# A nanobody against a bacterial IS200-like transposase domain

An aspartate on a target loop is the most distinctive residue of this site, with the starting nanobody gathering arginines and a serine around it. The target is a bacterial Transposase IS200-like domain-containing protein.

Target sequence: MHYHLVGACFEHEPVIGQSPERIAAFTSILLNHLVEHGGTSPPAAWCVLPNHYHLLIRTGAIKALTRHLGLLHGRLSREWNLEDDQAGRKVWHRVSDRGNRSGDHYWVTMNYIHHNPVHHGYVDSWTDWPFTSAHGFLEEVGRERAARIWREFPVKNYGKGWDDQ

Starting nanobody: EVQLLESGGGEVQPGGSLRLSCAASGFSVLWRGMSWYRQAPGKQREWVSTIDFEGIIEYAESVKGRFTISRDNAKNTLYLQMSSLRAEDTAVYYCARARGLYASRDEEYYSVWGQGTLVTVKP

Co-folded model of the target and the binder:
């Protein structure tokens, strides 16, 4: 099953994005951590922002994956708090996850993740953000197919009716 | 709301100095390419200086060595320190925000502009 995971900084503080160097190093650390603990392959989509990150990842062990992400968060909190002279600072919220129950959920989630830097106002176009899987996605599917996917699975549909029981 | 507000313009004698400020709101100057442009009366707007998210800075040849671009991330403000001012520096100075993280000399790369601040260097 594919899951949308979100790791967010506490109170939206841009701790990940304290510097361009930290967000770049964190992106590399996160992706390598997912190779070790996320099952078989890289996330289908990912985006790292100054105060949170998104993953779309296939796993049969979502609880184990979120636990390993929590351990990573704990290690980075200690390291970053030392670097920032912020002893005792709470850096992270608890990792959240949402399973995709259909192909529509998958594609809406992918578009949501890739467009997130525009949604949060960091850039005018989603291809202007460097800490994202968007560039690889475009290379893989081409601009024409990416445009079709964008139109067919609008980000406005994200989460609507997904939790109906 | 995204806004850029320039200030610090005024009249100055040749050889004088001024510091222009561009207060930004609704976004972070750290995470955008930022630029100064200027427009003298009857002339096209011309590029003065850029800074990008990595801190890479460029200057127009006509101002190199005399002008210094900088930013204060805590105050969310872009600056242009101008020194050794000449009559040909008389212009309205504009602050501009790029579409993304990198900067460009190409004016069309900038999607948000301030209203400008007038700098007059007396003859």
């Amino acid at each position: 099953m594919h899951y949308h995971l979100v790791g967010a900084c506490f109170e939206h503080e841009p701790v990940i994005g304290q510097s361009p160097e930290r967000i770049a190093a964190f992106t590399s650390i996160l992706l390598n951590h997912l190779v070790e603990h996320g099952g078989t392959s890289p996330p289908a989509a990912w985006c790292v922002l100054p105060n949170h990150y998104h993953l779309l990842i296939r796993t049969g062990a979502i609880k184990a994956l979120t636990r390993h992400l929590g351990l990573l968060h704990g290690r980075l909190s200690r390291e970053w708090n030392l670097e920032d002279d912020q002893a005792g600072r709470k850096v992270w919220h608890r990792v959240s996850d949402r399973g995709n129950r259909s192909g529509d959920h998958y594609w809406v989630t992918m578009n949501y993740i890739h467009h997130n830097p525009v949604h949060h106002g960091y850039v005018d176009s989603w291809t202007d953000w460097p800490f994202t899987s968007a560039h690889g996605f475009l290379e893989e599917v081409g601009r024409e197919r990416a445009a079709r996917i964008w139109r067919e699975f609008p980000v406005k549909n994200y989460g609507k009716g997904w939790d109906d029981q | 709301e995204v806004q850029l507000l320039e200030s610090g313009g005024g009249e100055v004698q040749p050889g004088g100095s001024l510091r222009l400020s561009c207060a930004a709101s609704g976004f972070s100057v750290l995470w955008r390419g930022m630029s100064w442009y200027r427009q003298a009366p009857g002339k096209q707007r011309e590029w003065v200086s850029t800074i990008d998210f990595e801190g890479i800075i460029e200057y127009a040849e006509s101002v190199k060595g005399r002008f210094t671009i900088s930013r204060d991330n805590a105050k969310n403000t872009l600056y242009l320190q101008m020194s050794s001012l000449r009559a040909e520096d008389t212009a309205v100075y504009y602050c501009a925000r790029a579409r993304g993280l990198y900067a460009s000399r190409d004016e069309e790369y900038y999607s948000v502009w301030g209203q400008g601040t007038l700098v007059t260097v007396k003859p």

Numbering runs sequentially along each chain and follows no antibody scheme. The aspartate, target D124, forms salt bridges with binder R32 and R97 and hydrogen bonds with binder S111 and the backbone of R99. Nearby, target prolines and aromatic residues offer a more hydrophobic surface.

All structures and outcomes come from a model that predicts and rates the interface, without experimental confirmation. Each trial changes the incumbent, the best binder so far, and is compared with it.

## Trial 1: G100A/L101F

In CDR3, G100 grazes target V123 and D128, while L101 rests against target V123, W129 and P130. Both changes add bulk.

Predicted affinity is far lower, and the starting design stays. The variant has no reliable pose to inspect. Crowding is a plausible cause, but either position could be responsible.

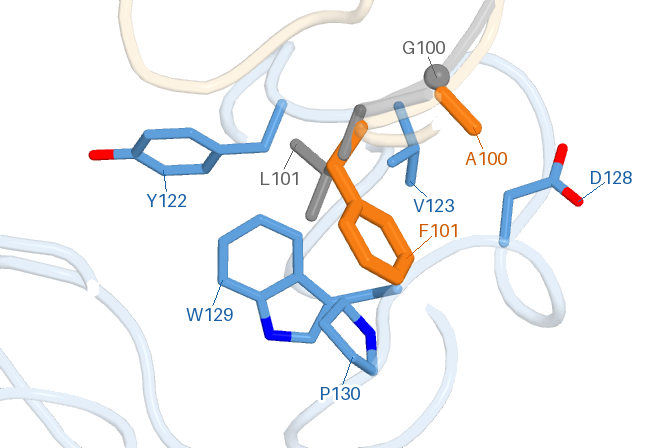
G100A/L101F near target V123, D128, W129 and P130, with old side chains in gray, new ones in orange and target residues in blue. Each close-up shows one of several predicted models, with close polar atoms joined by dashes; the description keeps to bonds found in a majority of the models.

## Trial 2: R99L/S111G

R99 in CDR3 lies against target D124, shares a backbone-to-backbone hydrogen bond with it, and forms a salt bridge with target D128. Binder S111 also hydrogen bonds to D124.

The pair underperforms badly in silico and is dropped. No dependable pose emerges. Removing polar side chains beside the acidic loop is the likely cost, though their shares cannot be separated.

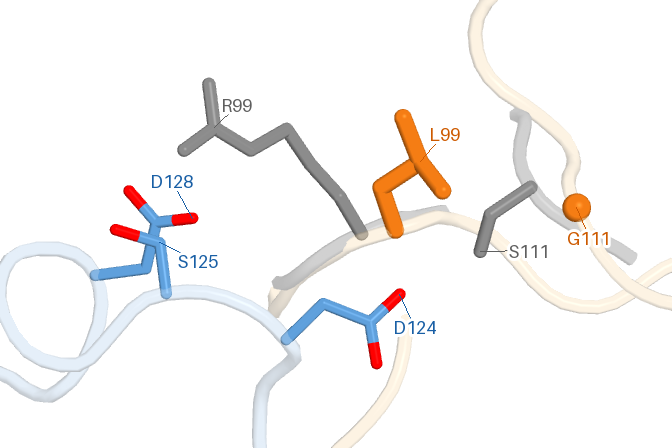
R99L/S111G beside target D124, S125 and D128.

## Trial 3: L30R/F53Y

L30 in CDR1 makes only glancing contact with target G17, and F53 in CDR2 sits against target P20.

This variant outperforms the start in silico and becomes the incumbent. R30 hydrogen bonds to the backbone of target Q18, Y53 keeps the P20 contact, and binder L101 loses its contact with target V123. A polar residue may suit the exposed backbone better than leucine, or the tyrosine may help, but neither change is tested alone.

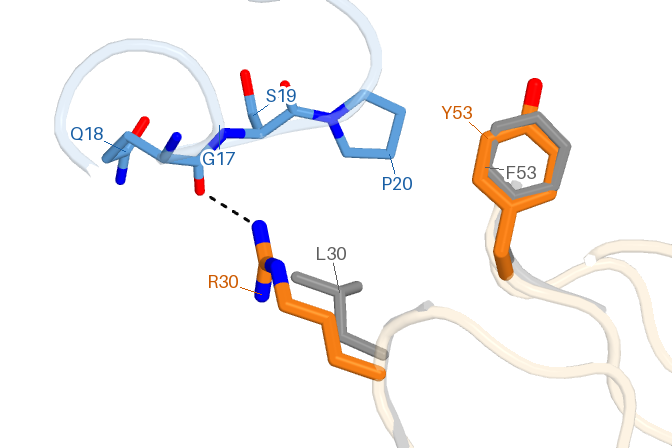
L30R/F53Y alongside target G17, Q18, S19 and P20.

## Trial 4: R32T/R99H

R32 in CDR1 hydrogen bonds to the backbone of target G121 and Y122, lies along V123 and pairs with D124. Binder R99 engages target D124 and D128.

The changes are predicted to be very harmful, and the incumbent stands. The variant cannot be placed with confidence. Threonine and histidine lack arginine's reach and dependable positive charge, which probably leaves the aspartates poorly matched.

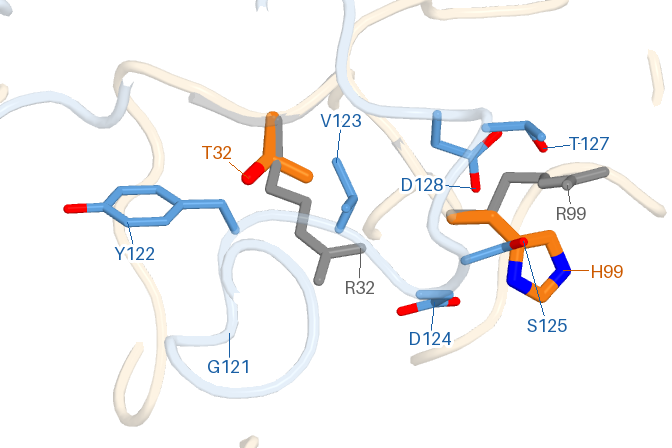
R32T/R99H laid onto the earlier design's pose, near target G121, Y122, V123, D124 and D128.

## Trial 5: R30N

Binder R30, which hydrogen bonds to the backbone of target Q18, becomes a shorter, neutral amide.

Predicted affinity is essentially unchanged, so R30 stays. N30 makes no lasting target contact, suggesting that the Q18 bond contributes little. The gain in trial 3 may therefore owe more to Y53 or to removing the leucine.

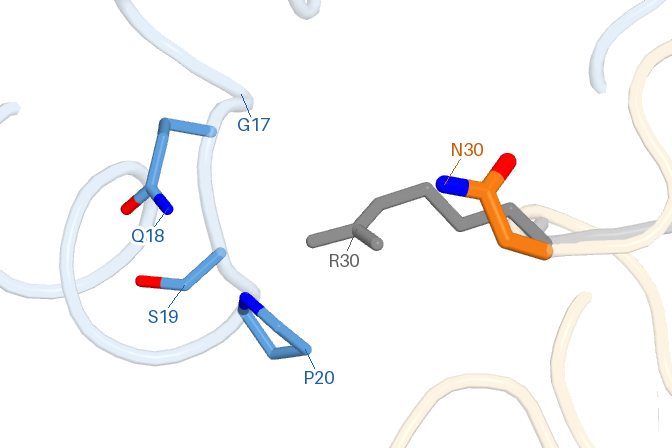
R30N near target G17, Q18, S19 and P20.

## Trial 6: E54V/R99N

E54 in CDR2 only brushes target P20. Binder R99 holds the backbone of target D124 and pairs with D128.

The combination is predicted to be harmless but offers no gain, and is not kept. V54 settles against P20, and binder L101 regains target V123. N99 retains the packing and backbone bond at D124 without the D128 salt bridge. That bridge seems dispensable, although the added packing could be offsetting its loss.

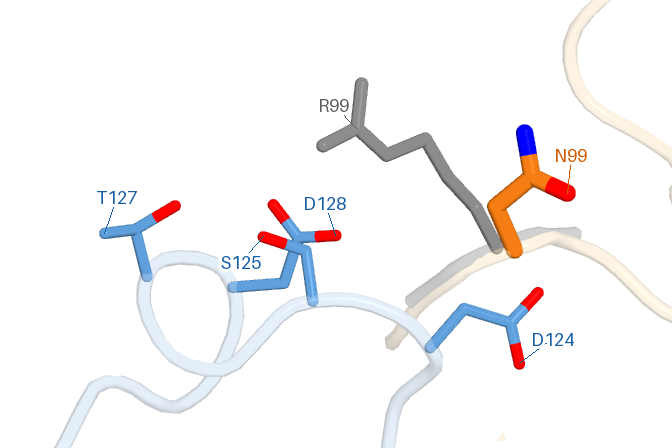
R99N beside target D124, S125, T127 and D128.

## Trial 7: W31F/L101A

W31 in CDR1 nestles among target G17, I23, P50, Y122 and W129. Binder L101 covers target W129 and P130.

Shrinking both is expected to reduce affinity sharply, and the incumbent remains. There is no trustworthy pose. The smaller side chains probably leave hydrophobic surface unfilled, at one position or both.

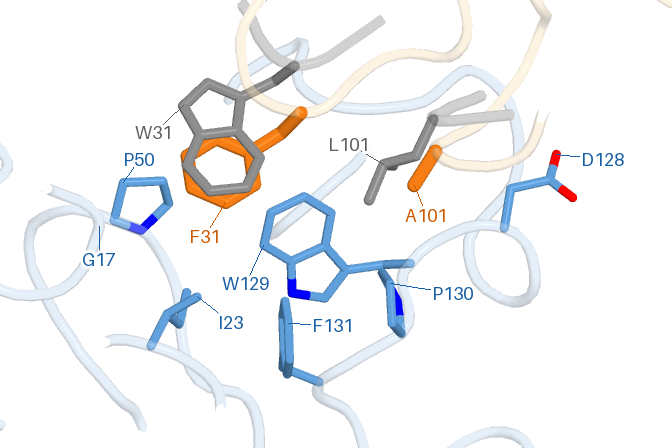
W31F/L101A among target G17, I23, P50, W129 and P130.

## Trial 8: W31F/R32Q

The same change to W31, which sits by target I23, P50 and W129, now accompanies one at its neighbour. Binder R32 spans target G121 through D124.

Predicted affinity falls steeply, so neither change is carried forward. The pose is again uncertain. Glutamine can hydrogen bond but cannot form a salt bridge, and phenylalanine fills less space than tryptophan. W31F now appears in two large losses, which casts suspicion on it without isolating it.

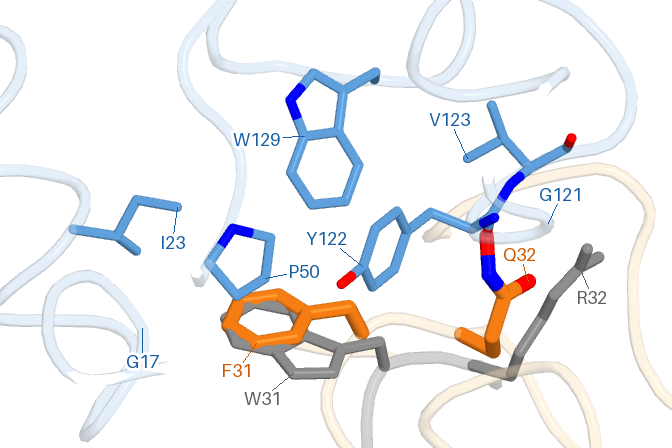
W31F/R32Q with target I23, P50, G121, Y122, V123 and W129.

## Trial 9: R30T/R99I

Binder R30 reaches the backbone of target Q18, and binder R99 contacts target D124 and D128. Both become beta-branched residues.

The variant underperforms in silico and is set aside. T30 has no persistent contact. I99 keeps the D124 interactions but loses the D128 bridge, while binder L101 regains target V123. Similar contact shifts are tolerated in trials 5 and 6, so they do not explain this decline. Isoleucine may simply suit the acidic surroundings less well than asparagine.

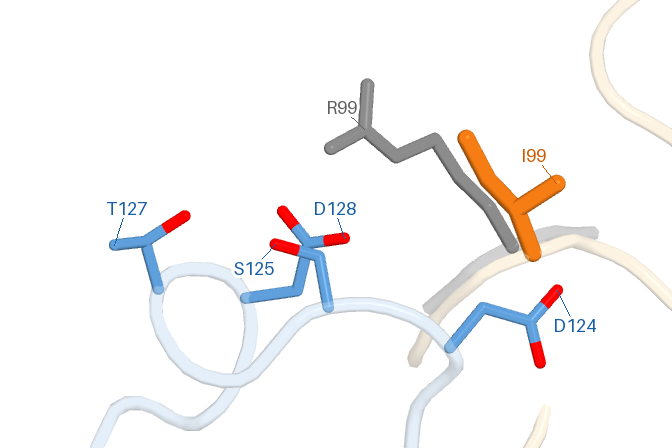
R99I next to target D124, S125, T127 and D128.

## Trial 10: R30Q/R99N

The same arginines, one at target Q18 and the other at target D124 and D128, now become amides.

In silico the variant performs on a par with the incumbent, which is retained. Q30 hydrogen bonds to the backbone of target G17 and Q18, and N99 preserves the D124 contacts. Binder W31 adds target P20, and binder L101 adds target V123. A second neutral result with N99 suggests that this position can do without a charge.

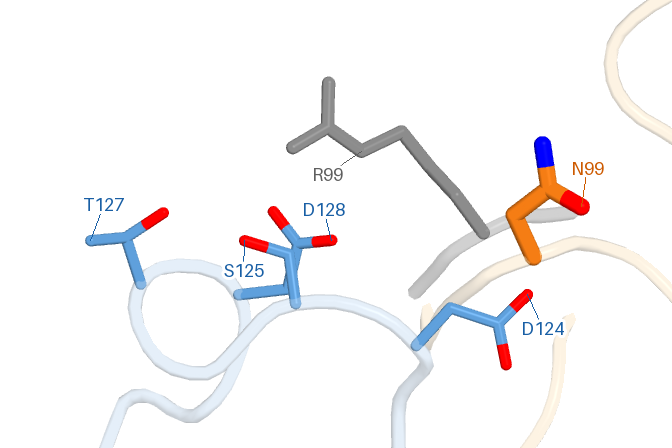
R99N with target D124, S125, T127 and D128.

## Trial 11: G100V

Binder G100, in faint contact with target V123 and D128, receives a branched side chain.

This single change is predicted to be severely harmful, and glycine stays. No credible pose results. Valine may collide with the target or prevent a backbone shape that CDR3 needs. Either would fit trial 1, where alanine occupies this position.

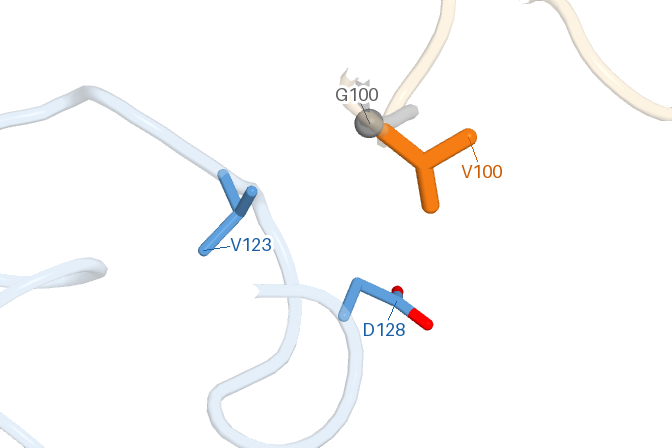
G100V near target V123 and D128.

## Trial 12: R30N/S111D

Binder R30 hydrogen bonds to the backbone of target Q18, and S111 in CDR3 hydrogen bonds to target D124.

Predicted affinity is much lower, leaving the incumbent in place. The complex has no well-defined pose. Because R30N alone is neutral, S111D is the probable cause. A carboxylate here would be expected to repel D124 and might compete for the arginines around it.

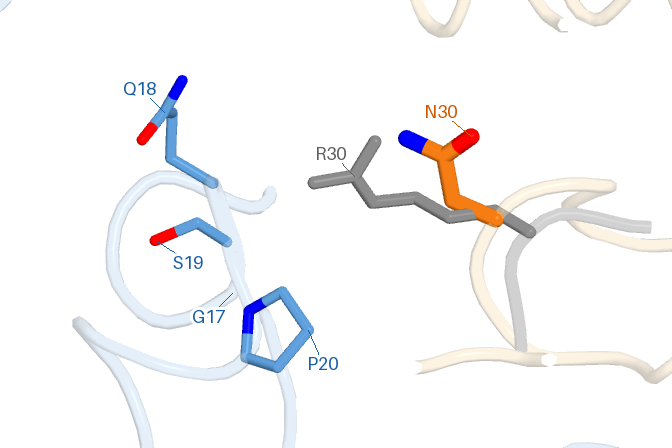
R30N beside target G17, Q18, S19 and P20.

## Trial 13: L101V

L101 in CDR3 leans on target W129 and P130. Valine is also hydrophobic, but one carbon smaller.

The change is expected to enhance affinity and enters the incumbent. V101 keeps both partners, and binder Y53 now also reaches target F131. The compact side chain may let the nanobody sit closer to this patch, with the benefit appearing in a different loop.

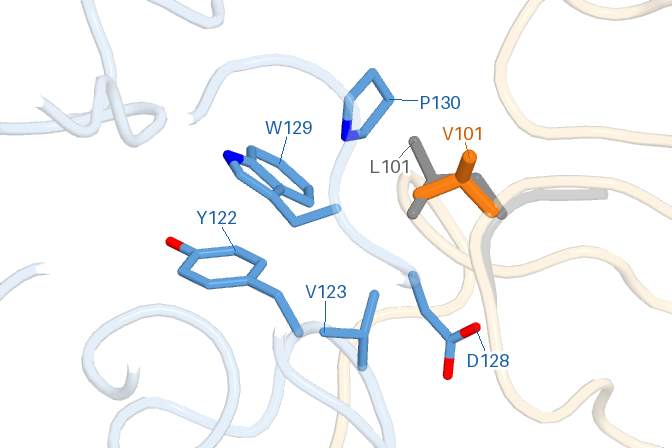
L101V with target Y122, V123, D128, W129 and P130.

## Trial 14: S28T/Y102R

S28 in CDR1 has no consistent target contact, and Y102 in CDR3 only skims target P130.

Predicted affinity is higher, and both changes are carried forward. Neither T28 nor R102 holds a stable contact, but binder Y53 extends its packing to P130. Direct contacts at the changed positions do not explain the gain. An indirect effect on loop shape or charge is possible, from either change.

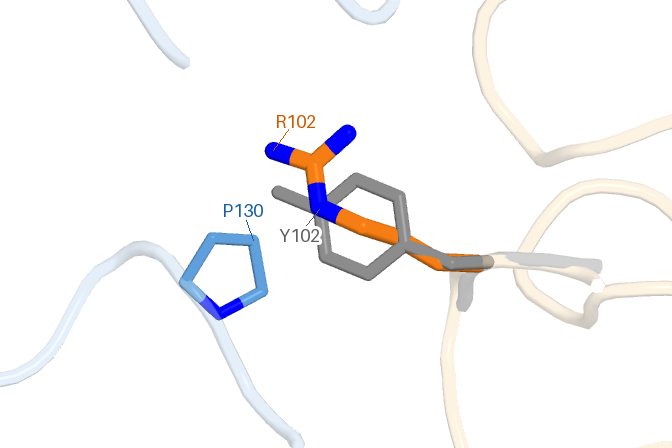
Y102R near target P130.

## Trial 15: R32N/Y53F

Binder R32 engages the backbone of target G121 and Y122, along with V123 and D124. Binder Y53 lies against target P20, P130 and F131.

The variant underperforms by a wide margin in silico, and the incumbent holds. N32 keeps only the Y122 backbone bond, while F53 retains P130 and F131 but loses P20. Dismantling the arginine's network is the likelier cause, in line with trials 4 and 8, though Y53F may contribute.

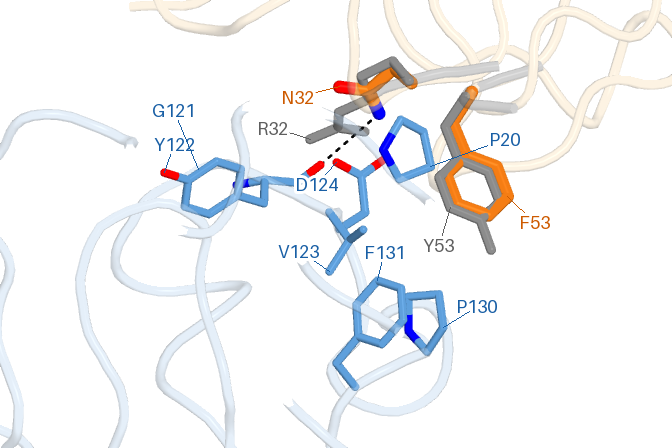
R32N/Y53F among target P20, G121, Y122, D124, P130 and F131.

## The best design

The best design overall comes from trial 14 and carries S28T/L30R/F53Y/L101V/Y102R. Its predicted affinity is far higher than that of the start, and its interface is modelled with confidence. In this model, binder R30 rests on target P20 instead of bonding to Q18, and binder W31 also touches P20.

Final nanobody: EVQLLESGGGEVQPGGSLRLSCAASGFTVRWRGMSWYRQAPGKQREWVSTIDYEGIIEYAESVKGRFTISRDNAKNTLYLQMSSLRAEDTAVYYCARARGVRASRDEEYYSVWGQGTLVTVKP

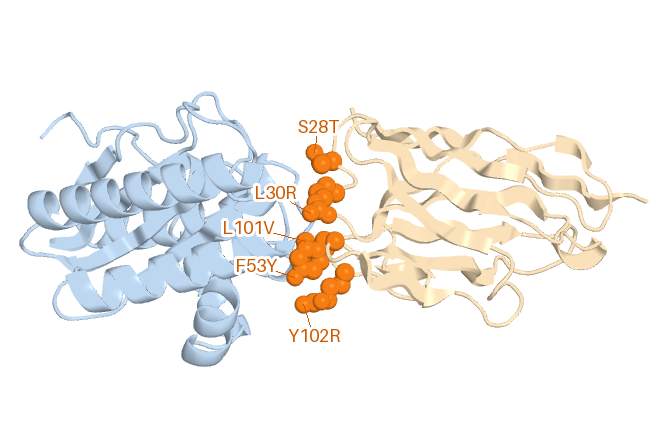
The whole final complex, with the target in pale blue, the binder in pale orange and side chains that differ from the start as orange spheres.

## What this target wants from a binder

Around target D124, the predictions favor positive charge and hydrogen bond donors: arginine at binder position 32, serine at 111, and the salt bridge from R97, which is never varied. Every variant lacking R32 fares far worse, though each carries a second change. Position 99 bonds to D124 through its backbone and appears to accept arginine or asparagine. Paired changes that put leucine, isoleucine or histidine there all lose ground.

On the hydrophobic surface, they favor tryptophan at binder position 31 against target I23, P50, Y122 and W129, and tyrosine at 53 across target P20, P130 and F131. At 101, valine is preferred to leucine for covering target W129 and P130. Binder position 30 tolerates several polar residues, and T28 with R102 is predicted to help as a pair.

The predictions argue against added bulk at binder G100 and an acidic residue at 111 and, less conclusively, against shrinking W31 or replacing R32.